Replacements in an antibody Fv modelled against a PadR protein

The target, a PadR N-terminal domain-containing transcription regulator from Enterococcaceae: MKSNQLPLTETVFYLLIAFSEPIYGYLAIKKIEELSQREVRIAAGTMYGAIENFLKLDMLQQLSSNNERRKIYQTTKYGKQILEAEVLRMQHCINIFDSNNRGEKNEETI

The starting antibody Fv: VH: EVQLVESGGGLVQPGGSLRLSCAASGYTFSSYDIHWVRQAPGKGLEWIGGIIIRINLPIFSPKFKGRFTISADTSKNTAYLQMNSLRAEDTAVYYCARDSSDSDFDYWGQGTLVTVSS VL: DIQMTQSPSSLSASVGDRVTITCRASSSGVGDDVHWYQQKPGKAPKLLIYSASSLQSGVPSRFSGSRSGTDFTLTISSLQPEDFATYYCQQSWFRRTFGQGTKVEIK

This is the structural model for those sequences.
Amino acid sequence: MKSNQLPLTETVFYLLIAFSEPIYGYLAIKKIEELSQREVRIAAGTMYGAIENFLKLDMLQQLSSNNERRKIYQTTKYGKQILEAEVLRMQHCINIFDSNNRGEKNEETI
Amino acid sequence: EVQLVESGGGLVQPGGSLRLSCAASGYTFSSYDIHWVRQAPGKGLEWIGGIIIRINLPIFSPKFKGRFTISADTSKNTAYLQMNSLRAEDTAVYYCARDSSDSDFDYWGQGTLVTVSS
Amino acid sequence: DIQMTQSPSSLSASVGDRVTITCRASSSGVGDDVHWYQQKPGKAPKLLIYSASSLQSGVPSRFSGSRSGTDFTLTISSLQPEDFATYYCQQSWFRRTFGQGTKVEIK
């Protein structure tokens, strides 16, 4: 897979996941802590900087009006496709590891 | 008016190869993705894979990885499905479908029949 | 892979009946990324409902979709003769997986 958007950083990966359903921006940090079993903690400044970049790259959309104090965001279809591609990249890495450790062909290709 | 037209189907012997084309028109080709879905006679729909055209990145069902490849030529507004090492169970109607920004497969071609028979 | 278990596999109903078809995803990760298609014999599938509950443009309002957790429902509120078809659910969260299909026969 040849793309300059991959691999994703851990922060980018978890943020795209956290926003897969509509959610207030300020709640994403807590959702990520829960999803990562408290292994990933993102500072608010880091999150809002990433949100700004996602909006520019068309990876995130704002669902609330600009007049509202609290913003609702959701990962766009394009952002979900990038996330899917990263998961596929990681699944390939797992498959390579599994094949090397066993010393046999696990895919049984014809 | 969005149109997708598959071509390249036909009769092929087991072990053979075939390349299908999906010609797209009526929209900005690089803004949407193209997927391939097949349907064996009397059976349901089966996703083969697709290509994220904006970044030129194919994705596949694990079932077809290694035998089938997907590509696109943005200068011709065309996506391709290259099928190798064909088997009788690959006999199906092959559809291409557009993946929209708000939904999934919103436009489909009419399909092209591939028959793998000795 | 995410499995989409569709039921029933077939049904018969009269014109005017309310018809319900269900689909269960094997993973809650799908969220609302489940879509419904209609396919008539010899034709390509046609998108009816996207993102669980959004009606595709040009589709009659008697079709509706809903989600409860990992359970997804397509409802036809008053079956019409032209609704004879096979219906498929499909998830788009990770790869693409179709349900087995539900054939609707009208008497």

Binder residues are marked HC (heavy chain) or LC (light chain) and numbered sequentially along each chain. Unmarked residues belong to the target. All structures and binding outcomes here came from computation, not measurement.

The site centered on a helical stretch from Lys77 to Gln91, with nearby residues such as Ser20 and Asp58. In the starting model, CDR-H3 gathered around Lys77, CDR-H2 reached Asp58, Tyr78 and Gln81, and CDR-L3 lay along Lys80, Glu84, Val87 and Leu88.

1. HC D99E, in CDR-H3, was predicted to bind far worse than the start. HC Asp99 had formed a salt bridge with Lys77 and a hydrogen bond to Gln81, whereas the variant could not be docked reliably. Glutamate keeps the charge but reaches farther, suggesting that the carboxylate's placement mattered.

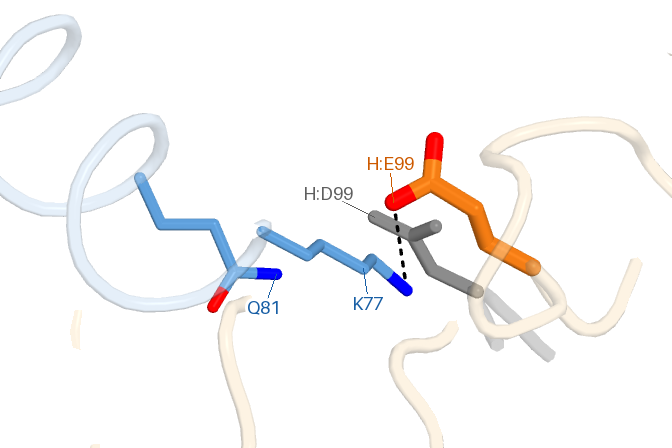
HC D99E beside Lys77 and Gln81, with the old side chain gray, the new one orange and target residues blue. Only one of the repeated predictions is pictured each time, with dashes for its possible hydrogen bonds; the discussion ignores those that don't recur across predictions.

2. With HC D104Q, also in CDR-H3, predicted affinity fell sharply. HC Asp104 had paired with Lys77, and the variant's binding mode was uncertain. A neutral amide cannot form that salt bridge, which may explain the loss.

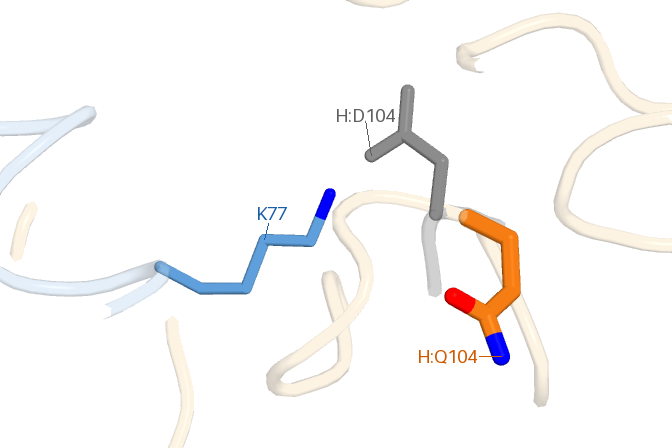
HC D104Q with Lys77.

3. HC I55V, in CDR-H2, was predicted to be neutral and was not kept. The smaller side chain still touched Gln5 and also met Tyr78. Neighboring contacts rearranged: HC Leu57 reached Ala85, for example, while HC Asp99 lost its bond to Gln81. These changes apparently balanced out.

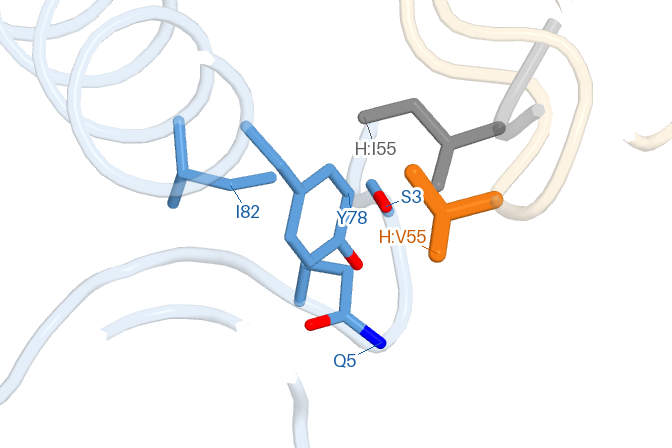
HC I55V with Ser3, Gln5, Tyr78 and Ile82.

4. HC D99H was predicted to impair binding severely. No dependable complex emerged to show what became of the aspartate's bonds to Lys77 and Gln81. Histidine is bulkier and lacks the negative charge. Together with the glutamate result, this suggested a need for a short acid.

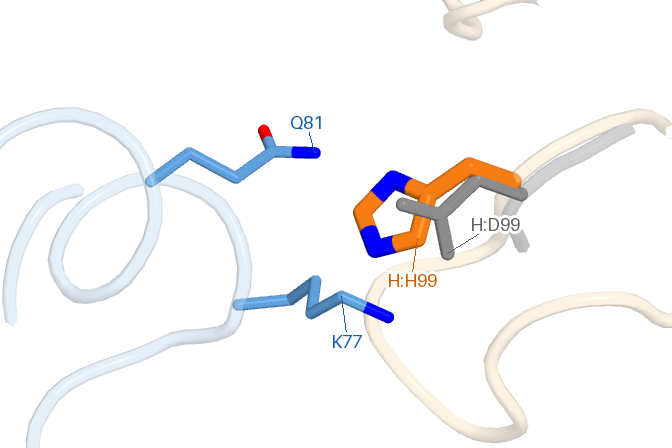
HC D99H overlaid on the earlier design's pose, with Lys77 and Gln81.

5. Predicted affinity decreased greatly with HC S103N, in CDR-H3. HC Ser103 had hydrogen-bonded to Lys77 through the backbone, and the variant had no well-defined placement. Asparagine could in principle make the same bond, so the contacts offered no direct explanation, though its larger side chain may have crowded the loop.

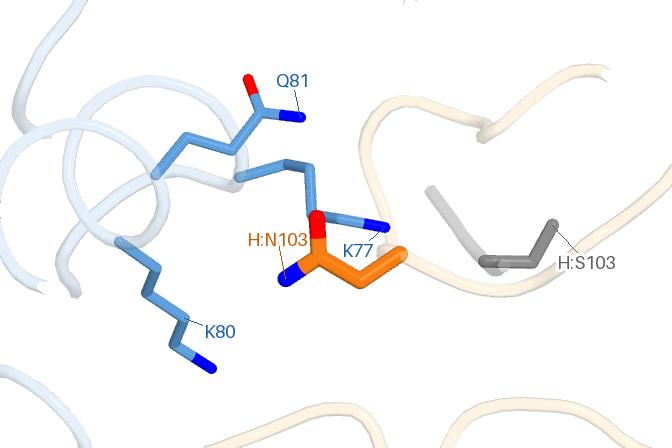
HC S103N overlaid on the earlier design's pose, with Lys77, Lys80 and Gln81.

6. LC R95P, in CDR-L3, was predicted to be strongly deleterious. LC Arg95 had made a backbone hydrogen bond to Glu84 and rested against Leu88, but the variant could not be positioned with confidence. Proline lacks a backbone NH and restricts the loop's shape, either of which could have added to the cost of losing arginine.

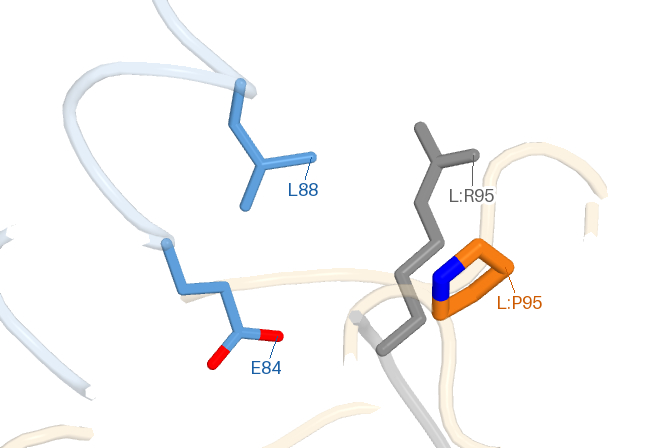
LC R95P overlaid on the earlier design's pose, with Glu84 and Leu88.

7. HC I52L, in CDR-H2, was predicted to bind far better and became the best design so far. Leucine lay against Gln81, as isoleucine had. HC Ile55 gained contact with Tyr78 and HC Leu57 with Ala85, while HC Asp99 lost its bond to Gln81. Similar changes had accompanied the neutral HC I55V, so they hardly explained the gain. Moving the branch point away from the backbone may have let the loop sit more comfortably.

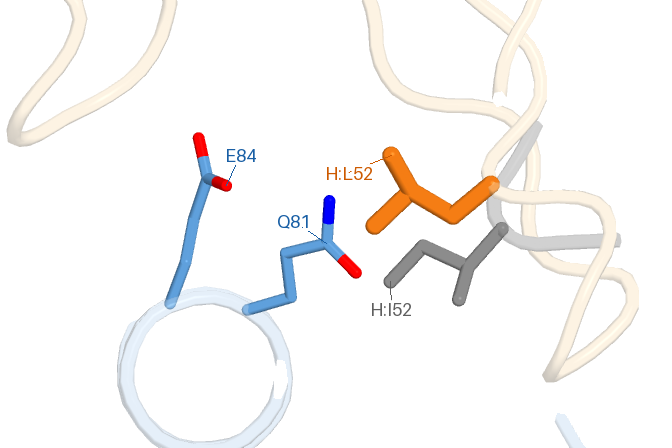
HC I52L with Gln81 and Glu84.

8. Adding LC F94I, in CDR-L3, made predicted affinity fall steeply. The phenylalanine ring had covered Glu84, Val87, Leu88 and Gln91, and no reliable binding mode remained without it. Isoleucine is also hydrophobic, but probably could not span this stretch of helix as a broad, flat ring did.

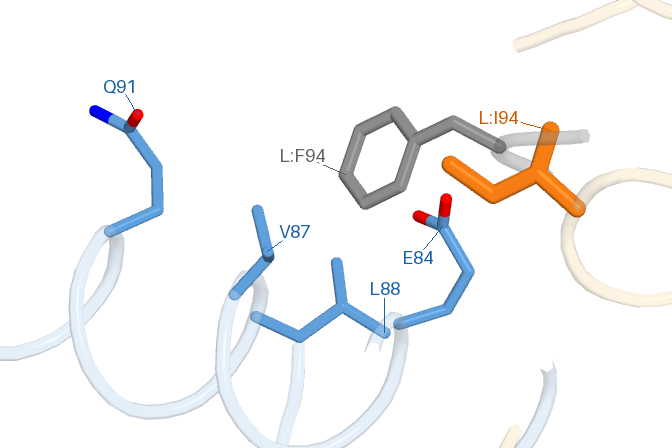
LC F94I with Glu84, Val87, Leu88 and Gln91.

9. LC V30I, in CDR-L1, left predicted affinity about the same and was not carried forward. Neither side chain touched the target consistently, so the extra methyl group presumably had little to act on.

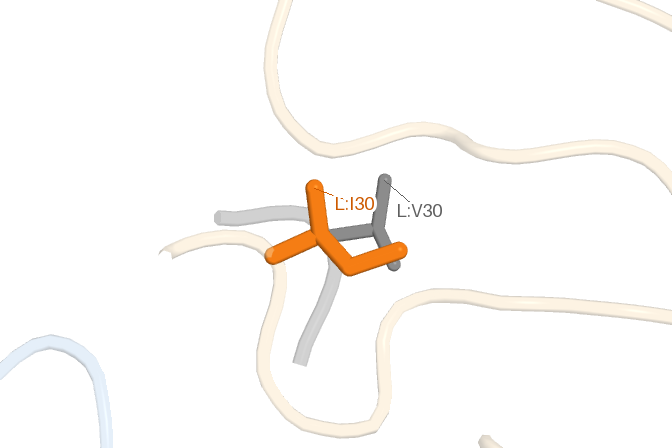
LC V30I, with no target residue near enough to be drawn.

10. HC I59F, in CDR-H2, was predicted to bind worse than the best design so far. The ring retained isoleucine's contact with Leu88 and also reached Glu84. Elsewhere, LC Trp93 met Ile17, but HC Ile55 lost Tyr78. The extra bulk may have disturbed the loop's fit by more than the new contacts repaid.

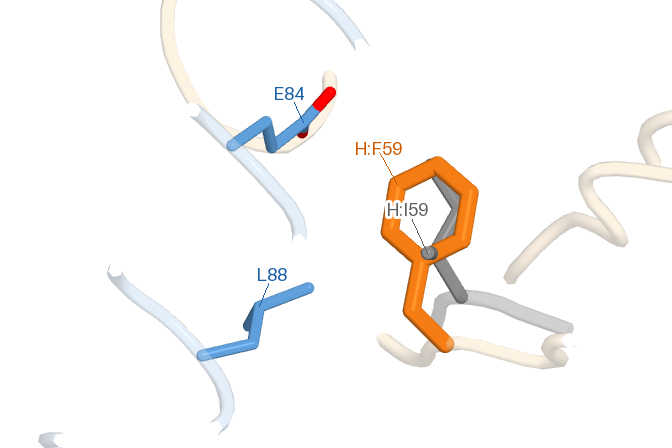
HC I59F with Glu84 and Leu88.

11. Predicted affinity rose with HC S100G, in CDR-H3, which joined HC I52L in the best design so far. Glycine preserved serine's backbone hydrogen bond to Lys77, and framework residue HC Lys65 gained contact with Glu108. The serine side chain thus seemed dispensable, and glycine's freedom may have eased the loop's conformation around the lysine.

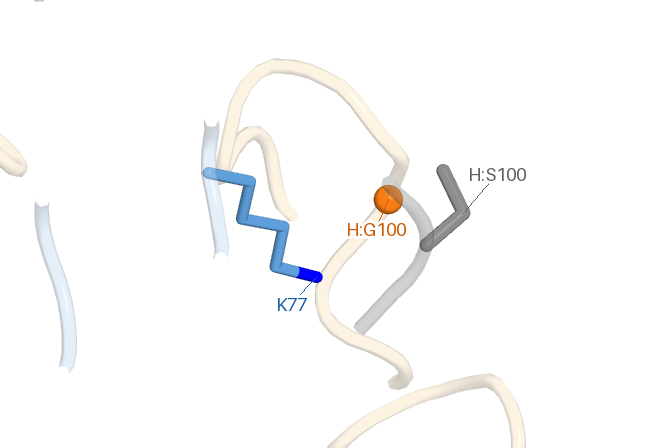
HC S100G with Lys77.

12. HC R54L, in CDR-H2, was predicted to impair binding greatly. HC Arg54 had formed a salt bridge with Asp58 while lying against Tyr78, and the variant found no convincing position. Leucine offers a greasy surface but neither the charge nor the reach, which probably left Asp58 without a partner.

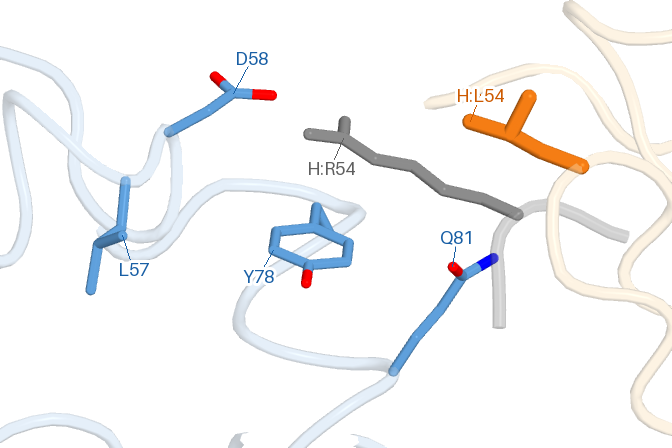
HC R54L overlaid on the earlier design's pose, with target Leu57, Asp58, Tyr78 and Gln81.

13. LC F94Q was predicted to bind much worse. The ring's contacts with Glu84, Val87, Leu88 and Gln91 again gave way to an uncertain complex. Since both a polar and an aliphatic replacement had fared badly, the aromatic ring's size and shape seemed important.

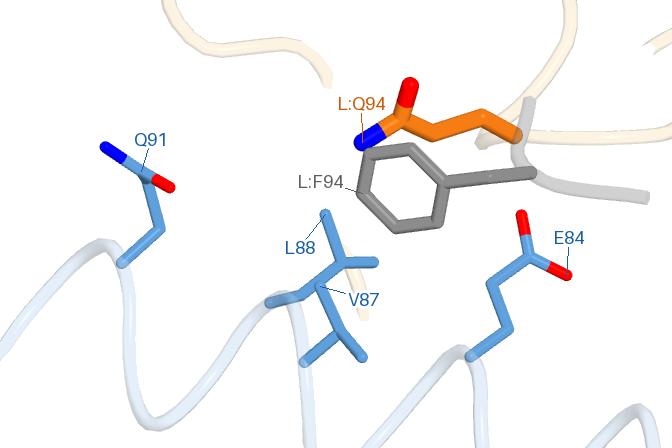
LC F94Q with Glu84, Val87, Leu88 and Gln91.

14. With LC W93Y, in CDR-L3, predicted affinity decreased sharply. Tryptophan had nestled against Ser20, Lys80 and Leu83, whereas tyrosine made no lasting contact and the Fv shifted. HC Ser103 and HC Asp104 regained bonds to Lys77 that had lapsed since the start, but HC Asp33 lost a salt bridge to it, and HC Ile55 left Tyr78 and Gln81. The larger indole probably helped hold the Fv in place.

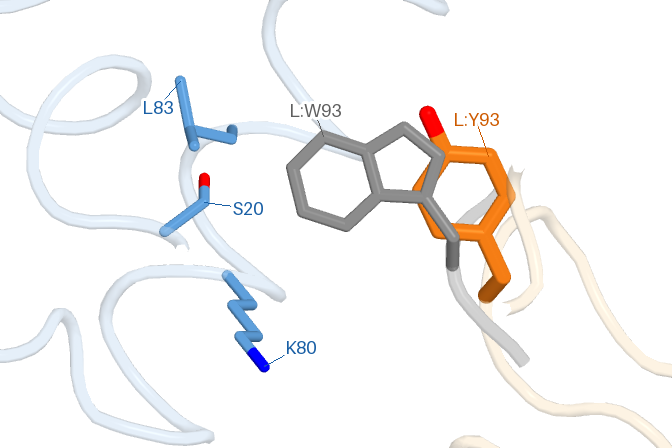
LC W93Y with Ser20, Lys80 and Leu83.

15. LC R95K was predicted to be highly deleterious. Lysine kept the backbone bond to Glu84, touched Leu88 and hydrogen-bonded to Gln91. However, the Fv moved, separating HC Asp33 from Lys77, HC Ile55 from Gln81 and HC Lys65 from Glu108. Taken with the proline result, this suggested that arginine itself supported the binding orientation, in a way its own contacts did not reveal.

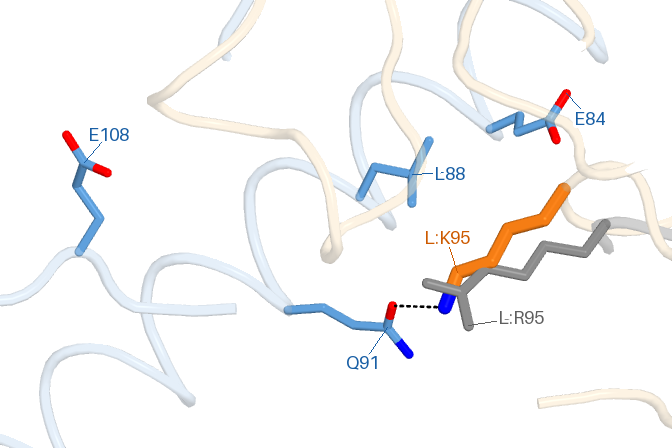
LC R95K with Glu84, Leu88, Gln91 and Glu108.

16. Predicted affinity fell a long way with HC R54T. Arginine's contacts with Asp58 and Tyr78 were replaced by no trustworthy binding mode. Threonine is polar but, like leucine, shorter and uncharged, so both results pointed to a long, positive side chain here.

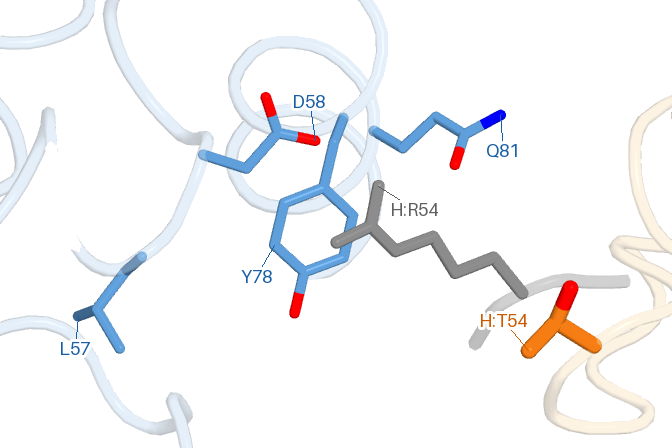
HC R54T overlaid on the earlier design's pose, with target Leu57, Asp58, Tyr78 and Gln81.

The best design overall carried HC I52L and HC S100G. Its interface was modelled with confidence, and it was predicted to bind far better than the start.

Its sequence: VH: EVQLVESGGGLVQPGGSLRLSCAASGYTFSSYDIHWVRQAPGKGLEWIGGILIRINLPIFSPKFKGRFTISADTSKNTAYLQMNSLRAEDTAVYYCARDGSDSDFDYWGQGTLVTVSS VL: DIQMTQSPSSLSASVGDRVTITCRASSSGVGDDVHWYQQKPGKAPKLLIYSASSLQSGVPSRFSGSRSGTDFTLTISSLQPEDFATYYCQQSWFRRTFGQGTKVEIK

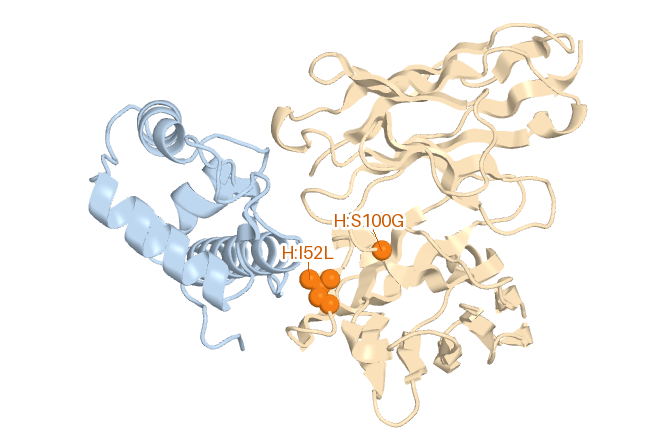
The whole final complex, with the target pale blue, the binder pale orange and side chains that differ from the start as orange spheres.

Against this target, the predictions favored matched charges around a closely packed helix. Lys77 was best served by the short acid HC Asp99 and the backbone of HC Gly100. HC Asp104 and HC Ser103 were worth retaining when tested, although neither contacted the target in the final model. Asp58 and Tyr78 called for the long, positive HC Arg54. The final model also paired HC Asp33 with Lys77, LC Asp33 with Lys80, LC Arg96 with Glu84 and LC Arg67 with Glu21, though these binder positions were never varied.

For packing, the predictions favored HC Leu52 against Gln81, HC Ile59 against Leu88, the indole of LC Trp93 by Ser20, Lys80 and Leu83, and the ring of LC Phe94 across Val87 and Leu88, with LC Arg95 beside it. HC Ile55 and LC Val30 tolerated small aliphatic changes. The changes to avoid were removing the charges at HC 54, 99 and 104, shrinking the CDR-L3 aromatics, adding bulk at HC 59 or 103, and assuming that a replacement of the same charge would fit the same way.